# Sequence determinants of a nanobody interface on NusA

The target was a probable transcription termination protein NusA, a bacterial factor that acts on RNA polymerase during transcription; the sequence may cover only one domain.

Target sequence: MTVKLSTDSIRIIALFEKVTNVHAKDCIINDKEIYFVVGKDKVGRAIGKNGSKMKDLRRMLAGRHVKIFAYGDNLEDSVKSMIPNASKVEIKDDSVFVSVPGNEKVSVIGKNGRNINAIREILKRQFDVKKLKLL

Starting nanobody sequence: QVQLVESGGGLVQPGGSLRLSCAASGFTISDYAMYWVRQAPGKGPEWLSHMFDDDSRIKYTDSVKGRFTISRDNAKNTLYLQMNSLKPDDTAVYYCVAVDLKNFERVYWGQGTQVTVSS

The predicted pose of the binder on its target:
């Protein structure tokens, strides 16, 4: 499927903007989690004071987990925003290689690989990245 | 009975202008978040602009900001897209999309109108 924006994604993005007053550039939806992609300068506004807007989002999305990924001005900046604990980011052709401290790899991967797979999908959609490897 | 009908597309030269209309029936557009989305050949749908029930939430994607203007006429139940300074890259089918602001479960798509920008 080459569709970037779907009926499900557009309604969820509209809900996100109604609650947060922040436009999400994209979202990744699965059975248990929804990941929103916002500009890195808008993340604080989307979360709200003391996480208040995130609480509202979780309630309105029927208990699905909600996560916000920040995007930046370019591919490297976006990868660093999505994996803020990265010690090194290398871009080679259409592949991205990210080094993280060994004790932080599990959090970047996420349960059943959900976090890293969402990042892969976002980088594919936004930057045509073919491969993301966590070193 | 719900319908969104786009019109106003056509063939236009680079630098030209078009005004798209999206007439809604079966629901009141002021209760909906209204979107313009386009789909170029071989590509997925791309969000262009939207407006919510209050006019303070009008936003544009970077590639059309300053060239396209979204507006609505609630009395005519119609959404508009004024497109200026058109470029060949703007060639696509343009869709009007409505999202119900009460519960965000209902989404309506129009049939689309073709815009072709070519010398």
């Amino acid at each position: 499927m080459t569709v970037k924006l779907s009926t499900d994604s557009i309604r969820i993005i509209a809900l996100f903007e109604k609650v947060t007053n922040v436009h999400a550039k994209d979202c990744i939806i699965n059975d248990k989690e929804i990941y929103f992609v916002v500009g890195k300068d808008k993340v604080g506004r989307a979360i709200g004071k003391n996480g208040s807007k995130m609480k509202d989002l979780r309630r309105m999305l029927a208990g699905r987990h909600v996560k916000i990924f920040a995007y930046g001005d370019n591919l490297e900046d976006s990868v660093k925003s999505m994996i803020p604990n990265a010690s090194k980011v290398e871009i080679k052709d259409d592949s991205v290689f990210v080094s993280v401290p060994g004790n932080e790899k599990v959090s970047v991967i996420g349960k059943n690989g959900r976090n890293i797979n969402a990042i892969r999908e976002i980088l594919k959609r936004q930057f045509d990245v073919k491969k993301l490897k966590l070193l | 009975q719900v319908q969104l009908v786009e019109s106003g597309g056509g063939l236009v030269q680079p630098g030209g202008s078009l005004r798209l209309s999206c007439a809604a029936s079966g629901f009141t557009i002021s209760d909906y978040a209204m979107y313009w989305v386009r789909q170029a050949p071989g590509k997925g749908p791309e969000w262009l602009s939207h407006m919510f029930d209050d006019d303070s939430r009008i936003k544009y994607t970077d590639s059309v900001k300053g060239r396209f203007t979204i507006s609505r006429d609630n009395a005519k139940n119609t959404l508009y897209l004024q497109m200026n300074s058109l470029k060949p890259d703007d060639t696509a089918v343009y869709y009007c999309v409505a999202v119900d602001l009460k519960n965000f479960e209902r989404v309506y798509w129009g049939q689309g109108t073709q815009v072709t920008v070519s010398s």

Residues were numbered sequentially along each chain. The site posed a mixed chemical problem. A target helix presented the hydrophobic residues I10, I13, A14 and L15 beside the charged residues R11, E17 and K18, while L5 and H23 lay in neighbouring loops. A binder therefore had to cover a greasy strip and satisfy charges at its edge. The starting nanobody addressed the strip mainly through Y35 (CDR1), F52 (CDR2) and V97, V99 and F104 (CDR3), and the charges through D53 and K59 (CDR2). Everything reported here is computational: a model's scoring of predicted interfaces, not an assay, decided each outcome, and the structures were predicted too.

## 1. Y35L, R57A and V97P

With Y35L (CDR1), R57A (CDR2) and V97P (CDR3) in place, predicted binding rose, and this mutant became the best design so far. The binder's Y35 had lain against target I10 and A14, whereas L35 made only marginal contact with I13 and A14. R57 had hydrogen-bonded to the backbone of E17 and K18; A57 lost this. P97 kept the contact with I10. Framework W47 moved from H23 to L5, S9 and I10, and this added hydrophobic burial may have offset the losses. The three replacements were not separated.

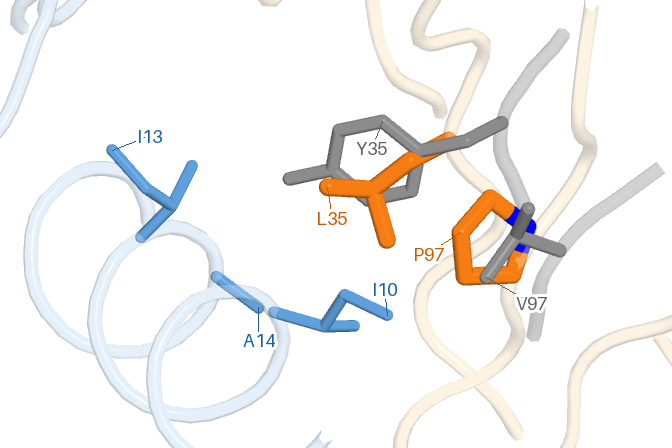
Close-up of Y35L and V97P near target residues I10, I13 and A14, with the old side chains in gray, the new ones in orange and the target in blue. Dashes in these pictures mark polar contacts in a single prediction; the description keeps to bonds found in a majority of the models.

## 2. F52Y, P97T and V99Y

F52Y (CDR2), P97T and V99Y (both CDR3) together appeared strongly detrimental to predicted binding, and the best design so far was retained. In that design F52 lay against E17 and K18 of the target, P97 against I10, and V99 against I10, R11 and A14. The mutant could not be placed reliably, so its contacts explain nothing directly. One inference is that tyrosine was too bulky at position 99, where the smaller valine already fitted against the helix.

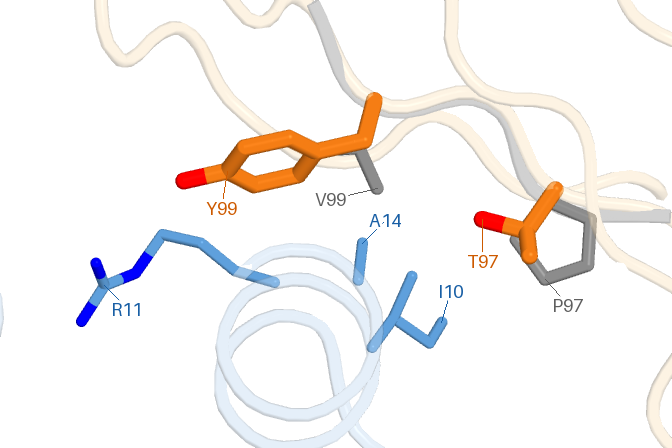
Close-up of V99Y and P97T, the variant laid onto the earlier design's pose, near target residues I10, R11 and A14.

## 3. F52W and F104V

Versus the best design so far, the F52W (CDR2), F104V (CDR3) mutant was predicted to be much the weaker binder, and it was not carried forward. F52 had covered E17 and K18, and F104 had covered A14, L15 and K18. No dependable arrangement was predicted for either new side chain. Valine is smaller than phenylalanine and lacks its ring, so it probably covered less of the target at position 104, although the larger W52 may have contributed.

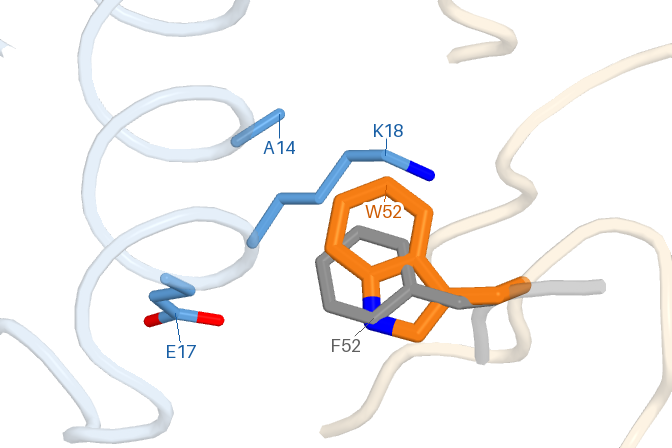
Close-up of F52W near target residues A14, E17 and K18.

## 4. L35F, D54E and P97H

What L35F (CDR1), D54E (CDR2) and P97H (CDR3) produced, where the target is concerned, was much weaker predicted binding, so the best design so far stood. L35 had touched I13 and A14 lightly, D54 had formed a salt bridge with K18, and P97 had rested on I10. The mutant's pose was too uncertain to interpret. Since glutamate keeps the negative charge of aspartate, loss of charge cannot be the explanation; placing the more polar H97 opposite hydrophobic I10 is one plausible cause.

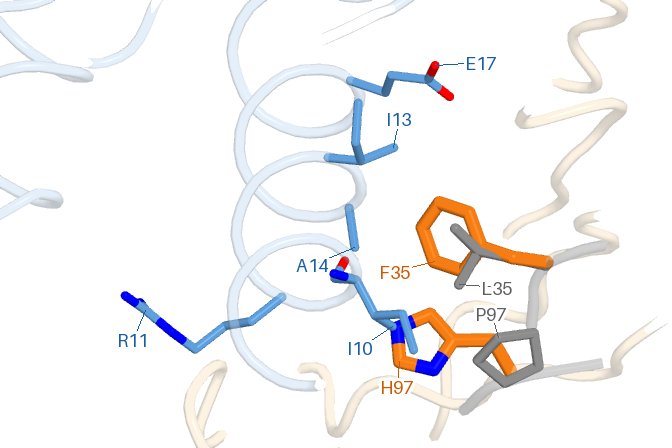
Close-up of L35F and P97H, the variant laid onto the earlier design's pose, near target residues I10, R11, I13, A14 and E17.

## 5. L35V, F52Y and F104I

Against the target, the L35V (CDR1), F52Y (CDR2), F104I (CDR3) mutant was predicted to perform far worse than the best design so far, which was kept. Y52 retained the contacts with E17 and K18 and gained a hydrogen bond to the backbone of A14. V35, however, had no lasting target contact, and I104 exchanged the side-chain contacts of F104 with A14, L15 and K18 for a backbone hydrogen bond to R11. K59 also lost its contacts with N21 and H23. The smaller side chains at 35 and 104 probably left hydrophobic surface uncovered.

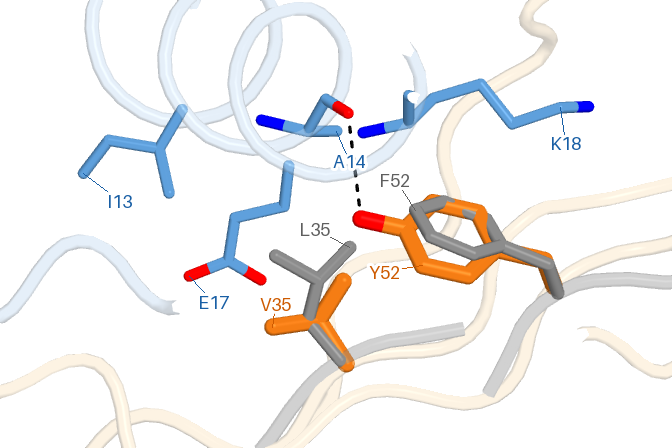
Close-up of F52Y and L35V near target residues I13, A14, E17 and K18.

## 6. H50N, F52H and F104L

With H50N, F52H (both CDR2) and F104L (CDR3) in place, predicted binding stayed about level, and the best design so far was left unchanged. N50 kept the hydrogen bond of H50 to E17 but lost its packing there. H52 still covered E17 and K18. L104 contacted R11 and L15 and made a backbone hydrogen bond to R11, but gave up A14 and K18. Binder L101 newly reached A14, so gains and losses may roughly have cancelled.

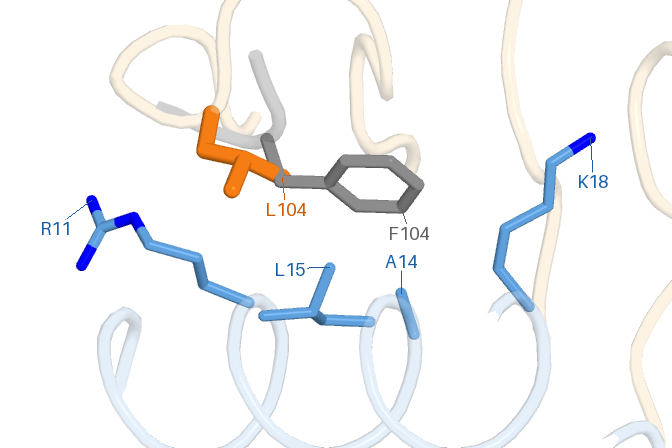
Close-up of F104L near target residues R11, A14, L15 and K18.

## 7. F52P, D53P and P97L

F52P, D53P (both CDR2) and P97L (CDR3) appeared strongly detrimental to predicted binding, and the mutant was set aside. F52 had lain over E17 and K18, D53 had formed a salt bridge with K18, and P97 had contacted I10. No trustworthy pose emerged for the mutant. Proline carries no charge, so P53 could not have replaced the salt bridge to K18, which may account for part of the loss.

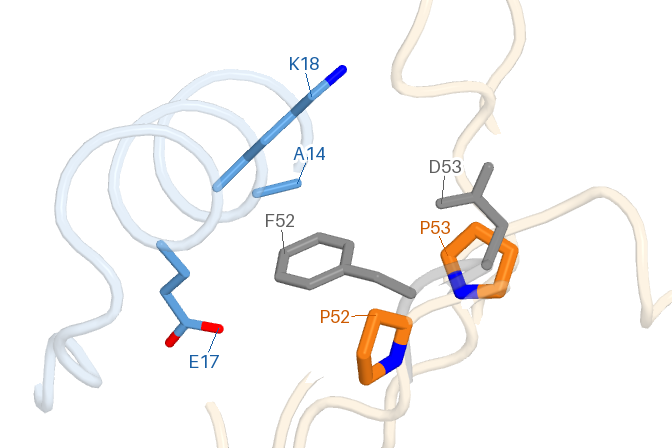
Close-up of F52P and D53P near target residues A14, E17 and K18.

## 8. F52Y and E105L

Versus the best design so far, the F52Y (CDR2), E105L (CDR3) mutant was predicted to be the weaker binder, and the earlier sequence was kept. Y52 held E17 and K18, added packing on A14 and hydrogen-bonded to its backbone. L105, like E105, only grazed R11. K59 lost a hydrogen bond to the backbone of N21. These contacts do not clearly explain the decline; loss of the negative charge near R11 is a possible cause.

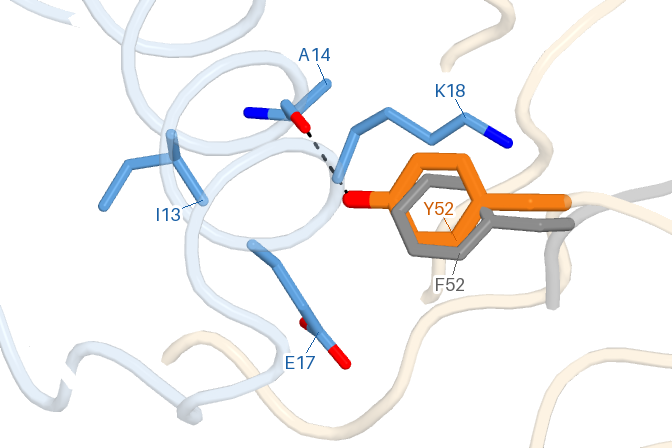
Close-up of F52Y near target residues I13, A14, E17 and K18.

## 9. D54Y and F104S

What D54Y (CDR2) and F104S (CDR3) produced, where the target is concerned, was much weaker predicted binding, and neither was carried forward. D54 had formed a salt bridge with K18, which Y54 only brushed. F104 had covered A14, L15 and K18, whereas S104 held no stable contact. Serine is small and polar, so it probably could not replace the hydrophobic cover of phenylalanine, though the lost salt bridge may have mattered as well.

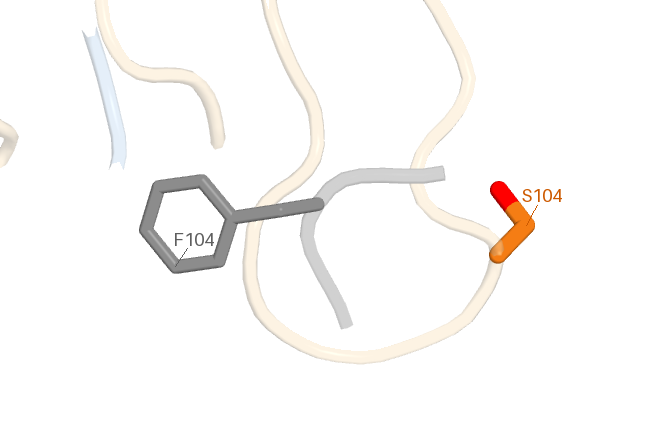
Close-up of F104S, the old binder laid onto the new pose, with no target residue close enough to be drawn.

## 10. L35H and E105D

Against the target, the L35H (CDR1), E105D (CDR3) mutant was predicted to perform far worse than the best design so far, which remained in use. H35 packed against I10, in place of L35's light contact with I13 and A14, and D105 stayed at the margin of R11 as E105 had. Elsewhere, W47 lost a backbone hydrogen bond to H23, and K59 lost contacts with N21 and H23. The polarity of histidine probably suited this hydrophobic patch poorly.

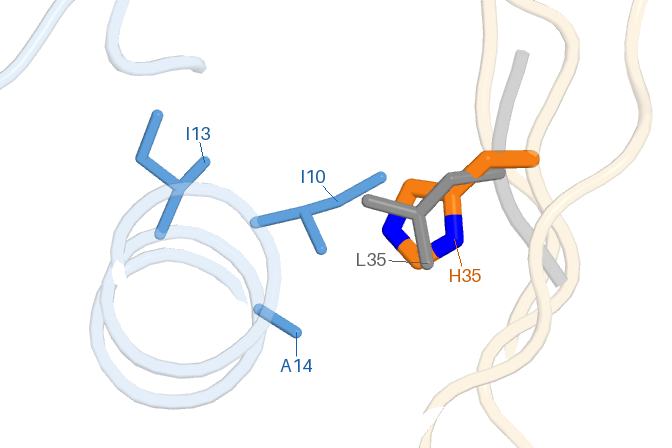
Close-up of L35H near target residues I10, I13 and A14.

## 11. V99I, F104P and V107A

With V99I, F104P and V107A in place, all in CDR3, predicted binding fell sharply, and the best design so far was unchanged. V99 had contacted I10, R11 and A14; F104 had covered A14, L15 and K18; V107 had lain against T7, I10 and R11. The mutant had no reliable pose from which to read new contacts. Proline lacks the aromatic ring of phenylalanine, so reduced cover at position 104 is a reasonable inference, but the three effects cannot be divided.

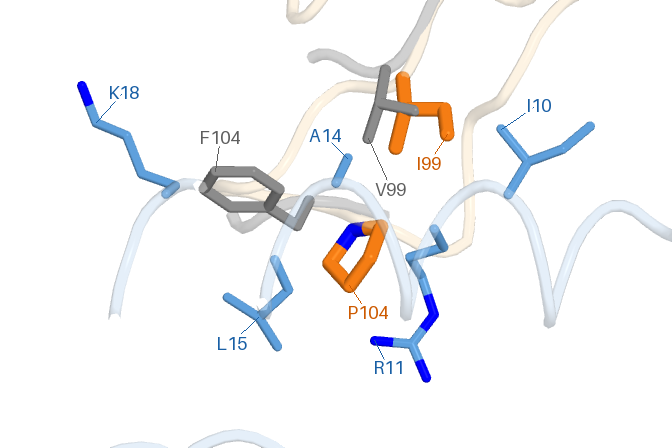
Close-up of F104P and V99I, the variant laid onto the earlier design's pose, near target residues I10, R11, A14, L15 and K18.

## 12. F52Q, P97W and V107D

F52Q (CDR2), P97W and V107D (both CDR3) appeared strongly detrimental to predicted binding, and the mutant was not adopted. Q52 hydrogen-bonded to the backbone of A14 but lost the packing of F52 on E17 and K18. W97 extended the contact of P97 with I10 to T7 and R11. D107 formed a salt bridge with R11 but gave up V107's contacts with T7 and I10. The whole pose shifted, and V37 and P45 left L5. The new polar contacts probably did not repay the lost hydrophobic ones.

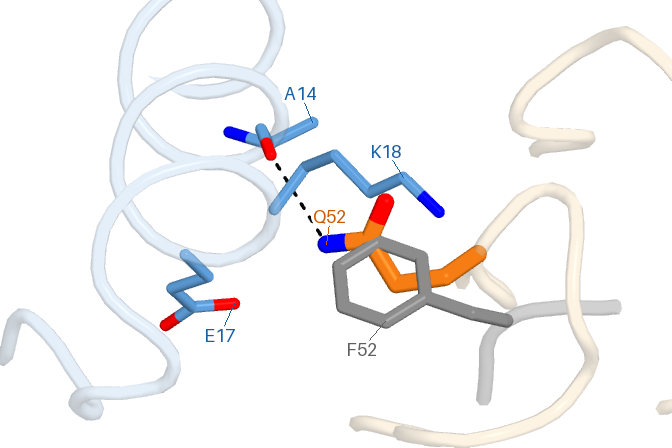
Close-up of F52Q near target residues A14, E17 and K18.

## 13. P97V and E105K

Versus the best design so far, the P97V, E105K mutant, altered twice in CDR3, was predicted to be much the weaker binder, and P97 and E105 were retained. V97 touched I10 more lightly than P97 had. K105 remained at the edge of R11, where two positive charges would be expected to repel each other. F104 gained a backbone hydrogen bond to R11, but W47 lost S9, Y95 lost L5 and V99 lost I10.

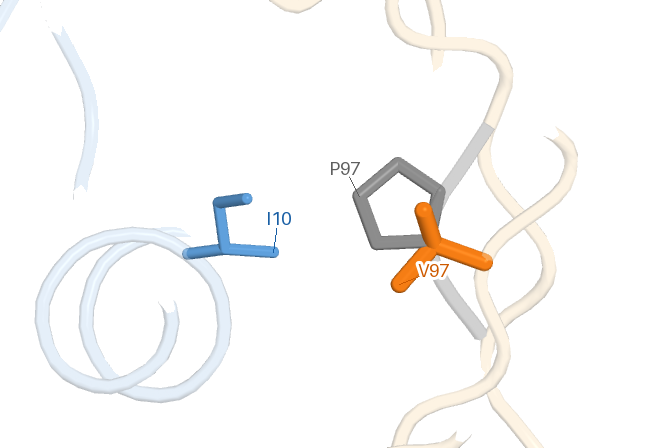
Close-up of P97V near target residue I10.

## 14. F52Y and F104Y

What F52Y (CDR2) and F104Y (CDR3) produced, where the target is concerned, was tighter predicted binding, and this mutant became the best design so far. Y104 preserved the contacts of F104 with A14, L15 and K18. Y52 kept E17 and K18, added A14 and hydrogen-bonded to its backbone. L35 also packed against A14, while K59 lost a hydrogen bond to the backbone of N21 and T61 lost H23. Tyrosine probably suited this mixed surface by pairing an aromatic ring with a polar group. Y52 had made the same hydrogen bond in two weaker mutants, so that bond alone cannot explain the gain.

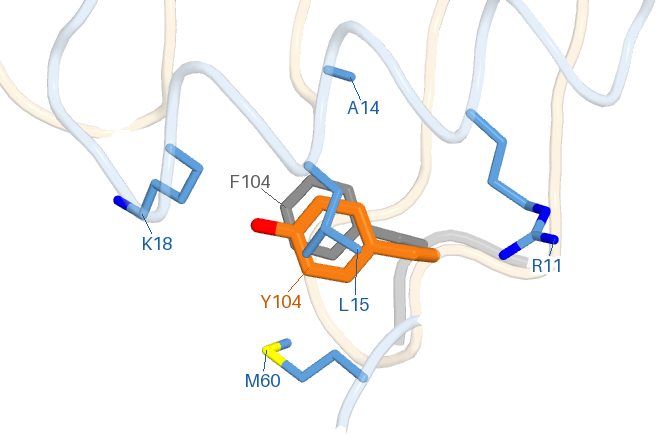
Close-up of F104Y near target residues R11, A14, L15, K18 and M60.

## 15. Y52T, D54N and P97G

Against the target, the Y52T, D54N (both CDR2), P97G (CDR3) mutant was predicted to perform far worse than the best design so far, which was kept. Y52 had covered A14, E17 and K18 and bonded to the backbone of A14, D54 had formed a salt bridge with K18, and P97 had contacted I10. The new arrangement could not be predicted with confidence. Asparagine is neutral, so it could not have restored the salt bridge; the smaller T52 and G97 may also have reduced cover.

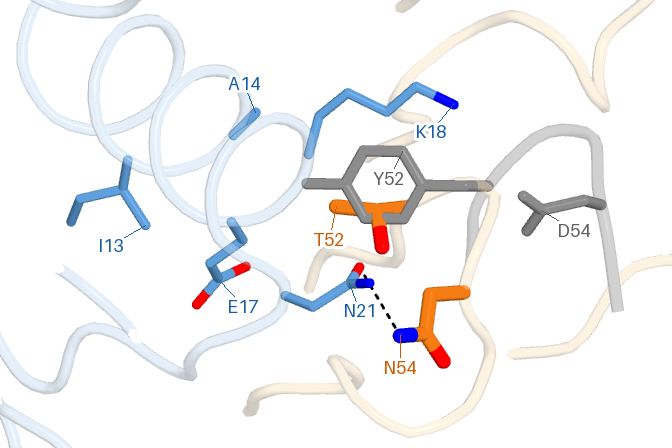
Close-up of Y52T and D54N near target residues I13, A14, E17, K18 and N21.

## The final design and what the target favored

The overall best was the F52Y, F104Y mutant, which also carried Y35L, R57A and V97P and was predicted to bind better than the starting nanobody.

Final nanobody sequence: QVQLVESGGGLVQPGGSLRLSCAASGFTISDYAMLWVRQAPGKGPEWLSHMYDDDSAIKYTDSVKGRFTISRDNAKNTLYLQMNSLKPDDTAVYYCPAVDLKNYERVYWGQGTQVTVSS

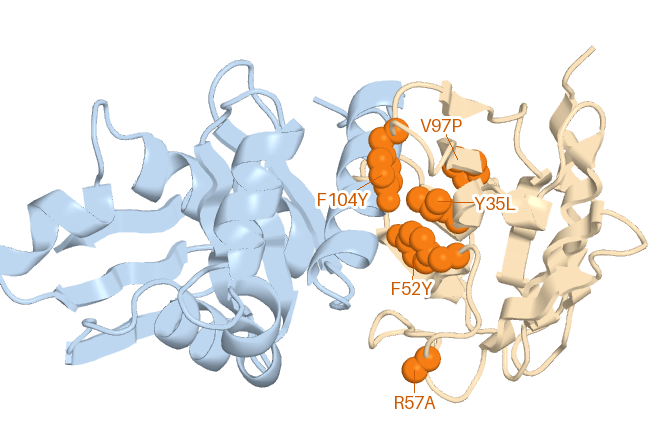
The whole final complex, with the target in pale blue, the binder in pale orange and the side chains that differ from the start shown as orange spheres.

The predictions favored a binder that covered the I10, A14 and L15 strip with hydrophobic and aromatic side chains and met K18 with negative charge. At position 104, a large side chain served best: tyrosine appeared in the best design and leucine in a mutant that held level, whereas valine, isoleucine, serine and proline appeared only in weaker ones. At 52, tyrosine succeeded beside Y104 but failed in three other combinations, so its value depended on its partners; histidine was tolerated once.

Leucine at 35 and proline at 97 belonged to the best design, and every later replacement at either position accompanied a large predicted loss. Valine at 99 and 107 is likewise best kept, facing I10 and R11. Aspartates at 53 and 54 both paired with K18, and no mutant that altered either one held its ground. E105 also seems worth retaining near R11, despite its slight contact. Because every mutant combined replacements, these remain preferences rather than isolated effects. The predictions advise most against shrinking position 104, removing the acids that face K18, or trading hydrophobic cover for new polar contacts.